Substitutions in a nanobody designed against ApaG

The target is the Co2+/Mg2+ efflux protein ApaG from Candidatus Trichorickettsia mobilis: MGISANQKQWIFIESTEDVRVSVQPEFYAEGSKIEQNSFVWLYSIRIENLSEIPIQVVGRHWQIFDANGKMEEVKGAGVVGQQPIIKPREVFEYTSQVRLFSSSGLMLGRYFAVNLATEQEFVINVPAFSLDINNDVRKIN

The starting binder is a 114-residue nanobody: QVQLVESGGGLVQAEGSLRLSCLVSGDTSDFLLLGWYRQAPGKQREFVARIVTDSNIKYADSVRGRFTISKDNSKKTLYLQMGSLQPEDTAVYYCRLFSPEDYWGQGTQVTVSS

In silico complex, binder last:
């Protein structure tokens, strides 16, 4: 049924101005069609506000690379249809998915946010994360 | 290339039930991570539920215990069974195919009268 331990281990982590972004990708074999070179990953993201100031995530920017050097770029308002306000010490989590036409790749990203105390805009970096079929972390526990 | 079409909305009295459907069409080789969102007038679109498999489901706190998400892979259809409806559930309900891009249906109106 589930994988051993079936627990998320946040592999990719980066902080920007006391906002911590953690990413856990997972190859989604059930949603993939390998014979058609269609490979799907789920990726879970945790945006943790470690600062003393409420922030609002207002946009996102992704660069998605496959193993053949092809790059796709995505820019959009919000995250998963929302512009979440993340209060001090709070977390916003979501899961999404991505399809590549190769068995490996890389995602780079950033969020655009507003400091709600100052109204200043700032960028939150997403750790670059690899998309691989083999995920040894799940076998460890 | 992918289309999402919601149906099943309507007017219902408080404590009533509705079942929403979302037909996923187009050339998708995978019937993927799908979910429901809703948007009340003057508010941001908010998360309701999402499903990967029958054992991998997430609900918003406001609907847990009252709403049930499911999907039928053979029919490429996502469902939302809504029970114990309250006036604050009034919204346009949207189906979403999760991706780095935005894939949304046109929405279906649910109105819960007091």
């Amino acid at each position: 049924m589930g994988i051993s331990a079936n627990q998320k281990q946040w592999i990719f982590i980066e902080s920007t101005e006391d906002v911590r972004v953690s990413v856990q990708p997972e190859f989604y074999a059930e949603g993939s069609k390998i014979e058609q070179n269609s490979f799907v990953w789920l990726y879970s993201i945790r945006i943790e506000n470690l600062s003393e100031i409420p922030i609002q995530v207002v946009g996102r920017h992704w660069q998605i690379f496959d193993a053949n050097g092809k790059m796709e770029e995505v820019k959009g308002a919000g995250v998963v249809g929302q512009q979440p306000i993340i209060k001090p010490r709070e977390v916003f989590e979501y899961t999404s998915q991505v399809r590549l036409f190769s068995s490996s790749g890389l995602m780079l990203g950033r969020y655009f946010a507003v400091n709600l105390a100052t109204e200043q805009e700032f960028v939150i970096n997403v750790p670059a994360f690899s998309l691989d079929i083999n995920n040894d972390v799940r076998k460890i526990n | 290339q992918v289309q999402l079409v919601e149906s099943g909305g309507g007017l219902v009295q408080a404590e009533g039930s509705l079942r929403l459907s979302c037909l996923v069409s187009g050339d998708t080789s995978d019937f993927l991570l799908l979910g429901w969102y809703r948007q009340a007038p003057g508010k941001q679109r908010e998360f309701v539920a999402r499903i990967v498999t029958d054992s991998n489901i997430k609900y918003a706190d406001s609907v847990r215990g009252r709403f049930t998400i499911s999907k039928d892979n053979s029919k490429k259809t996502l469902y939302l069974q809504m029970g114990s409806l309250q006036p604050e559930d009034t919204a346009v309900y949207y189906c979403r195919l999760f991706s780095p891009e935005d894939y949304w249906g046109q929405g279906t109106q649910v109105t819960v009268s007091s």

The site is a surface of strands and neighboring loops. Target Thr95, Ser96 and Gln97 lie at its center, among hydrophobic residues such as Leu42, Ile64 and Val80 and the charged Arg60 and Arg99. Numbering is sequential along each chain and follows no antibody scheme. All structures and binding effects here are computed, not measured. Each trial alters the binder and is compared with the parent sequence, the best design up to that point.

Trial 1, Leu32Tyr, is predicted to destabilize the complex. Leu32 in CDR1 only grazes target Gly31, Val40 and Gln97. The variant cannot be placed reliably on the target, so its contacts are unknown, but a larger, more polar ring may fit this spot poorly.

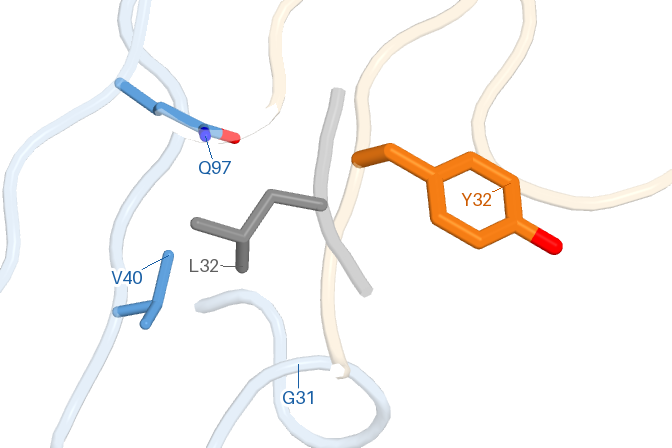
Leu32Tyr near target Gly31, Val40 and Gln97, with the old side chain gray, the new one orange and target residues blue. Here and below, any dashes link polar atoms that lie close in one sampled model; some don't hold up in repeat predictions, and the text doesn't count them.

In trial 2, Asp102Gln is also predicted to destabilize the complex. Asp102 in CDR3 forms a salt bridge with target Arg60. The variant's binding mode is uncertain, but a neutral amide cannot replace that charge pairing, which is the likely cost.

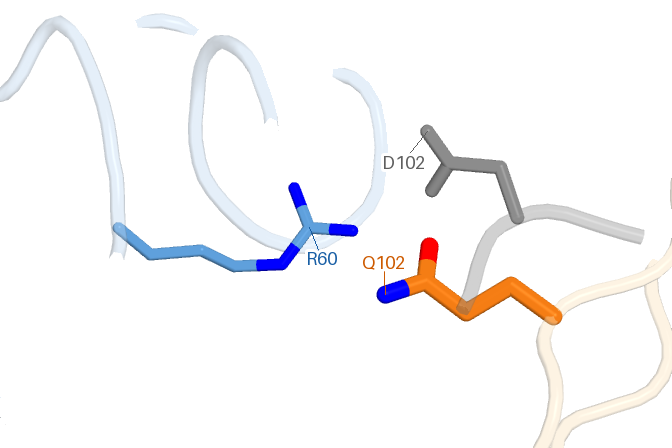
Asp102Gln and target Arg60, with the variant overlaid on the parent's pose.

Trial 3 combines Asp30Gly + Leu97Arg, and the prediction is a less stable complex. Asp30 in CDR1 pairs with target Arg99, while Leu97 in CDR3 has only slight contact with target Gln97. No dependable pose emerges. Removing an acid and adding a base could each be unfavorable at a site bearing arginines, and their effects cannot be separated.

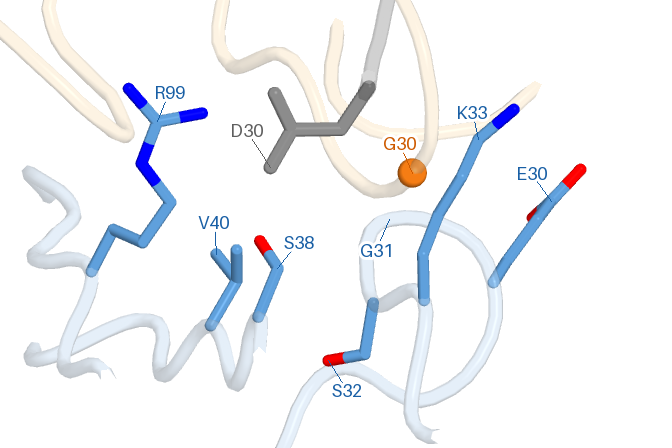
Asp30Gly amid target residues including Lys33, Val40 and Arg99, overlaid on the parent's pose.

Arg50Thr + Asp102Glu, in trial 4, is expected to destabilize the complex. Arg50 in CDR2 lies just within reach of target Thr95. Glutamate keeps the charge that Asp102 offers target Arg60, but its extra length may misalign the pair. With the pose unresolved, either substitution could be responsible.

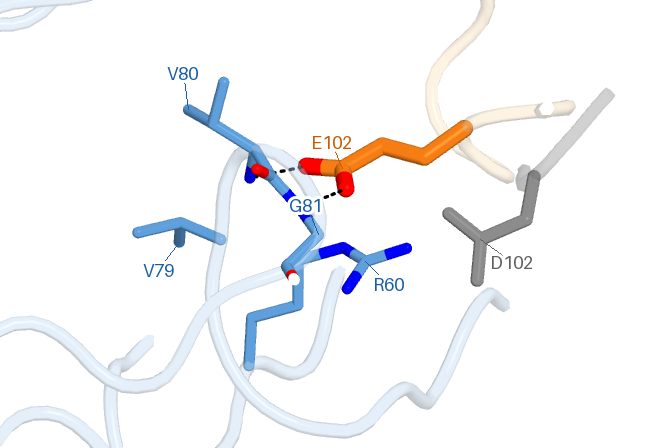
Asp102Glu near target Arg60, Val79, Val80 and Gly81.

Trial 5 tests Asp102Tyr, which lowers the predicted stability of the complex. Again the model settles on no clear pose. Like glutamine, tyrosine lacks a negative charge, supporting the inference that target Arg60 needs an acidic partner.

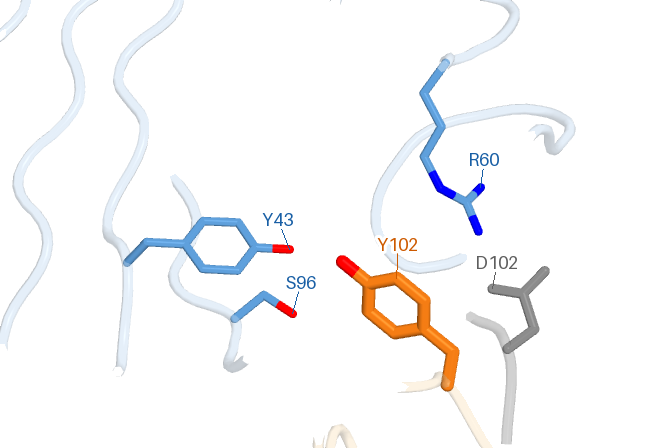
Asp102Tyr with target Tyr43, Arg60 and Ser96, overlaid on the parent's pose.

For Thr28Val + Leu32Phe in trial 6, the computed effect is destabilizing. Thr28 in CDR1 makes no lasting contact with the target, and Leu32 makes only light ones. The variant's placement is uncertain. The result echoes Leu32Tyr and suggests that a ring is unsuitable here, although Val28 may contribute.

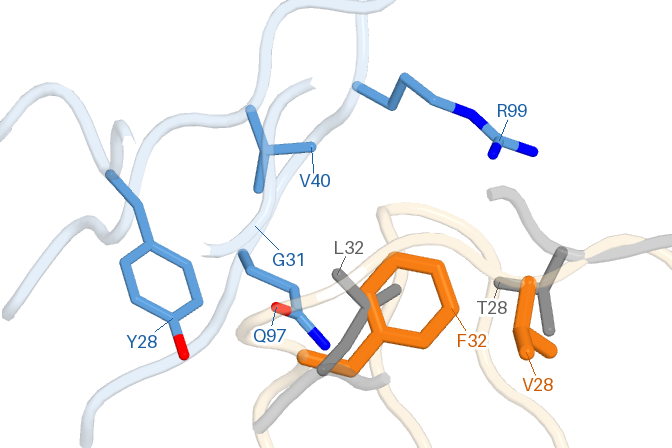
Thr28Val + Leu32Phe near target Tyr28, Val40, Gln97 and Arg99, overlaid on the parent's pose.

Trial 7, Asp30Ser + Pro100Thr, is predicted to destabilize the complex. Pro100 in CDR3 rests against target Ile64, Val74 and Val98 and makes a backbone hydrogen bond to target Arg60. Threonine is more polar and constrains the loop less, while Ser30 cannot form the salt bridge to target Arg99. Either could matter, and there is no trustworthy pose to consult.

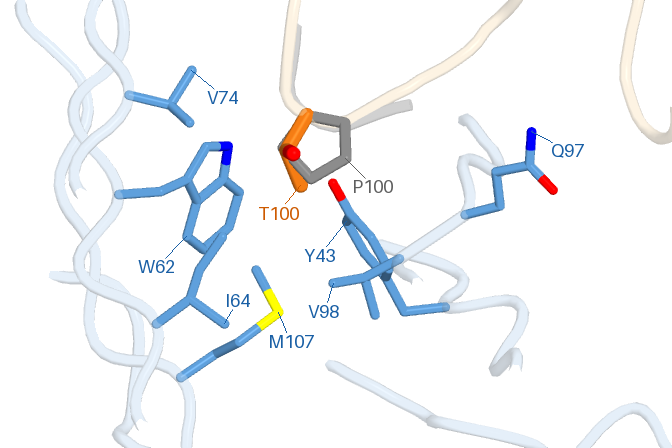
Pro100Thr among target residues including Trp62, Ile64, Val74 and Val98.

In trial 8, Lys58Tyr gives a complex predicted to be less stable. Lys58 in CDR2 only brushes target Glu93, and the variant has no well-defined pose. A weak charge attraction may be lost, but so marginal a contact explains little.

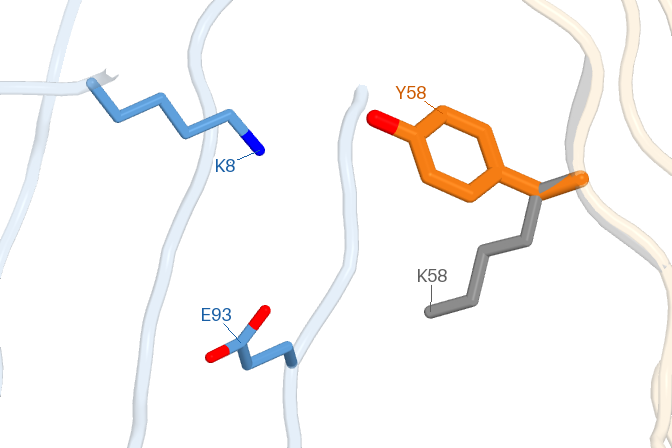
Lys58Tyr with target Lys8 and Glu93, overlaid on the parent's pose.

Trial 9, Ser29Phe + Val52Ile, is predicted to stabilize the complex. In CDR2, Ile52 keeps valine's contacts with target Tyr28 and Leu42 and offers them more hydrophobic surface. In CDR1, Ser29 lay against target Lys33, whereas Phe29 has no consistent partner. Binder Phe31 now meets target Tyr28, Glu30 and Gly31. Binder Asp30 loses its salt bridge, Tyr37 its packing against target Val80, and Phe98 its backbone hydrogen bond to target Gln97. The gain cannot be assigned to one substitution, and both enter the parent sequence.

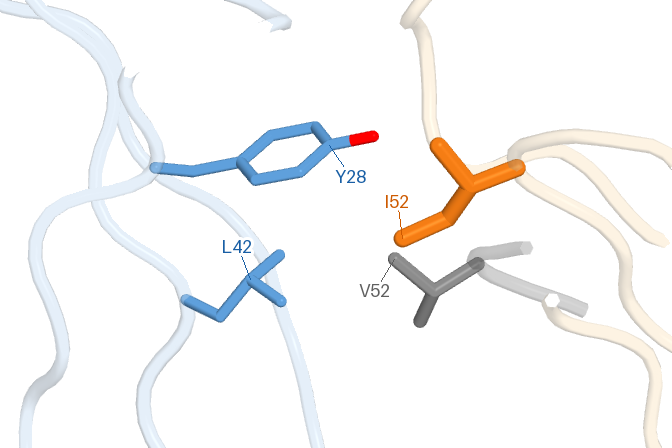
Val52Ile beside target Tyr28 and Leu42.

Phe98Leu, in trial 10, is predicted to destabilize the complex strongly. In this parent, Phe98 in CDR3 only skims target Thr95, Ser96 and Gln97, and the variant cannot be positioned with confidence. Such light contacts do not account for so large an effect. The ring may help hold CDR3 in shape.

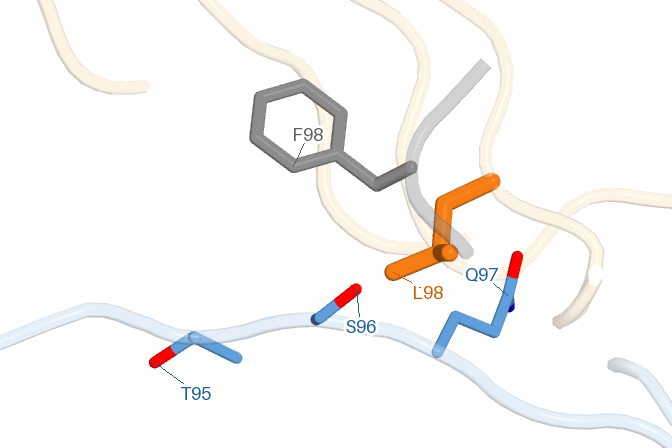
Phe98Leu with target Thr95, Ser96 and Gln97, overlaid on the parent's pose.

Trial 11 pairs Phe31Lys + Asp102Gln and brings a large predicted destabilization. Phe31 lies against target Tyr28, Glu30 and Gly31, with a backbone hydrogen bond to target Gln97. The new pose is indeterminate. Because Asp102Gln, which removes the charge facing target Arg60, was already unfavorable alone, the share due to Lys31 is unclear.

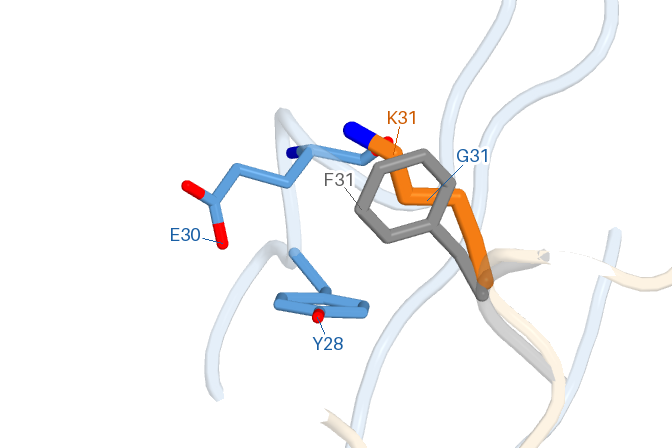
Phe31Lys near target Tyr28, Glu30 and Gly31, overlaid on the parent's pose.

In trial 12, Phe31Asp + Ile52Val is predicted to stabilize the complex. Asp31 keeps none of the phenylalanine's contacts, and Val52 touches target Tyr28 but not Leu42. Binder Phe98, however, regains its backbone hydrogen bond to target Gln97. The local losses do not explain an improvement, but removing the ring may let CDR3 sit better on the central strand. Both substitutions are carried forward.

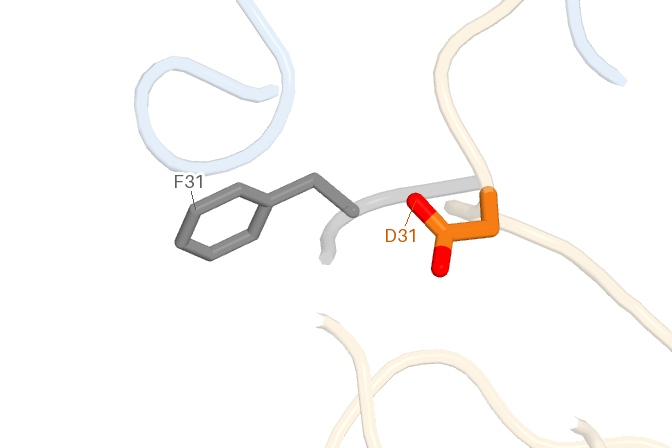
Phe31Asp, with the old binder overlaid on the new pose and no target residue near enough to be drawn.

Trial 13, Asn56Arg, is predicted to stabilize the complex strongly. Asn56 in CDR2 has no regular target contact. The longer, positive arginine forms a salt bridge with target Glu26, lies against target Lys139 and Ile140, and hydrogen-bonds to the latter's backbone. These gains appear to outweigh the like charge of Lys139. In CDR1, binder Asp27 now pairs with target Arg99, and binder Phe29 meets target Val40 and Arg99. Arg56 joins the parent sequence.

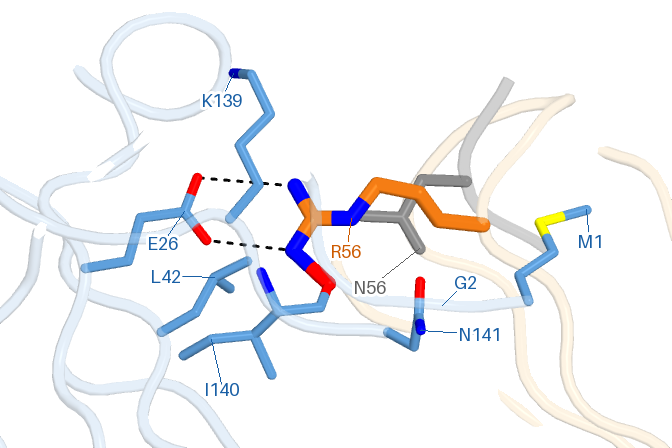
Asn56Arg with target residues including Glu26, Lys139 and Ile140.

Val52Ile alone, in trial 14, increases the predicted stability of the complex. Val52 contacts target Tyr28 and makes a backbone hydrogen bond to it. Ile52 lacks that bond but spans target Tyr28 and Leu42, so the extra carbon probably fills this hydrophobic patch better. The gain comes even though binder Arg56 and Arg96 lose packing against target Ile140 and Val80, respectively. Ile52 is retained, and its benefit here suggests that Phe31Asp drove the gain in trial 12.

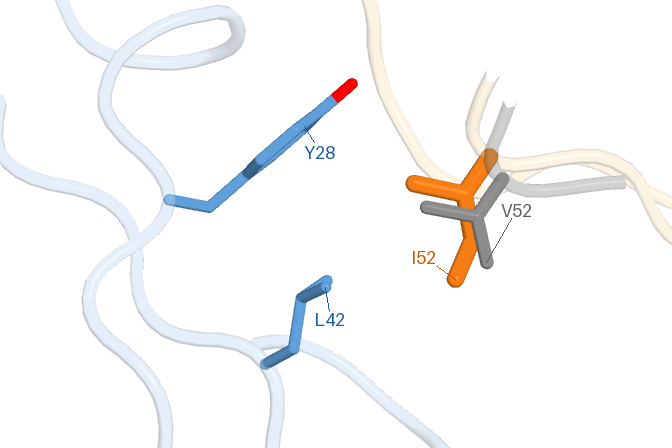
Val52Ile with target Tyr28 and Leu42.

Trial 15, Leu33Val + Phe98Val, is predicted to destabilize the complex severely. Leu33 in CDR1 covers target Thr95 through Gln97, Phe98 contacts target Val80 and Ser96, and both make backbone hydrogen bonds to target Gln97. The variant binds in a different pose without those bonds, with Val33 against target Tyr28 and Leu42 and Val98 against target Thr95 and Ser96. The smaller side chains seem unable to hold the original arrangement, though neither substitution is isolated.

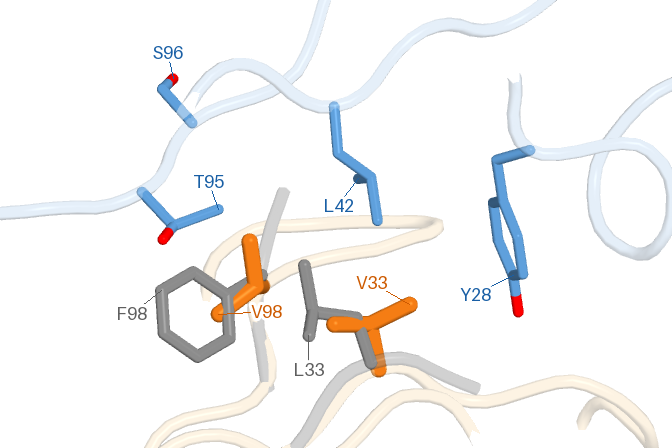
Leu33Val + Phe98Val with target Tyr28, Leu42, Thr95 and Ser96, the old binder overlaid on the new pose.

With Arg50Thr + Arg96Gly in trial 16, the complex is predicted to be much less stable. Arg50 and CDR3's Arg96 have only glancing contacts, with target Thr95 and Val80 respectively, and their replacements have no persistent ones. Binder Pro100 gains contact with target Val74, but Asp27 loses its salt bridge and Phe98 its hold on target Val80 and Gln97. The damage thus appears indirect, perhaps because glycine loosens the base of CDR3, although Thr50 may share the blame.

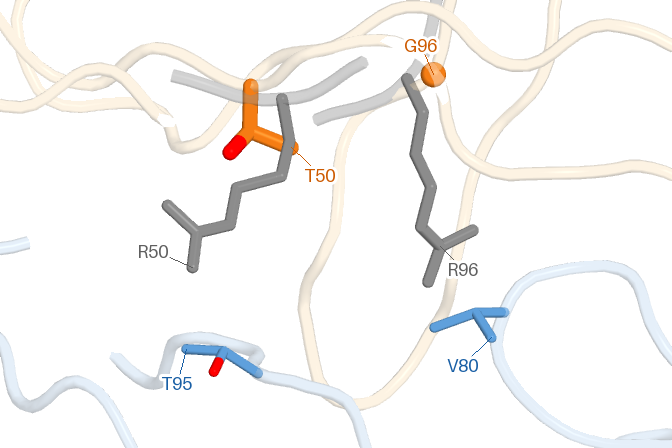
Arg50Thr + Arg96Gly with target Val80 and Thr95.

Trial 17, Leu32Glu, is predicted to destabilize the complex. Leu32 now sits against target Val40 and Gln97. Glu32 instead hydrogen-bonds to target Gln97 and forms a salt bridge with target Arg99, while binder Asp27 loses its own bridge to that arginine. The variant apparently trades one ion pair for another and gives up hydrophobic contact in the process.

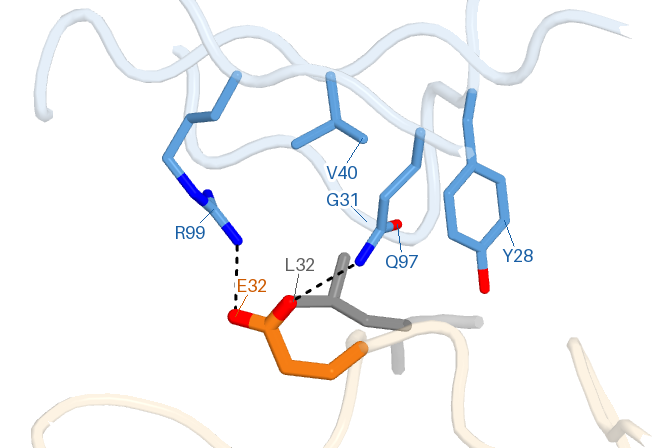
Leu32Glu among target residues including Val40, Gln97 and Arg99.

The best design is that of trial 14, which carries Ser29Phe + Phe31Asp + Val52Ile + Asn56Arg. Its interface is modelled with confidence, and its complex is predicted to be far more stable than the starting one. Its sequence is: QVQLVESGGGLVQAEGSLRLSCLVSGDTFDDLLLGWYRQAPGKQREFVARIITDSRIKYADSVRGRFTISKDNSKKTLYLQMGSLQPEDTAVYYCRLFSPEDYWGQGTQVTVSS

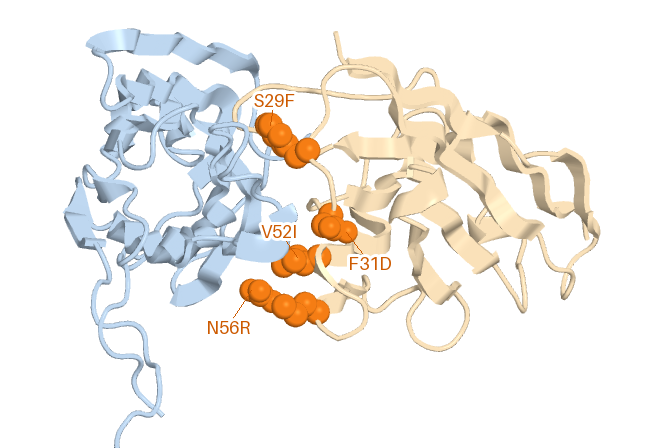
The final complex, with the target pale blue, the binder pale orange and side chains that differ from the start as orange spheres.

The predictions favor a binder that holds target Thr95 through Gln97 with backbone hydrogen bonds from Leu33, Phe98 and Ser99, keeping the full side chains at 33 and 98. Around this core they favor aliphatic residues: Leu32 at target Val40, Ile52 across target Tyr28 and Leu42, and Pro100 at target Ile64 and Val98. Framework Tyr37, Gln44 and Trp104 engage the target loop from Val80 to Gln83, although they were never varied.

Complementary charges complete the modelled interface, with binder Asp102 at target Arg60, Asp27 at target Arg99 and Arg56 at target Glu26. The large gain from Arg56 shows the predicted value of reaching an unused charge, whereas Glu32 appears to compete for one already paired. The predictions argue against rings or an acid at binder position 32, a neutral residue at 102 and a smaller one at 98. They also discourage removing Arg50 and Arg96 together, since residues with little direct contact may still support the loops that bind.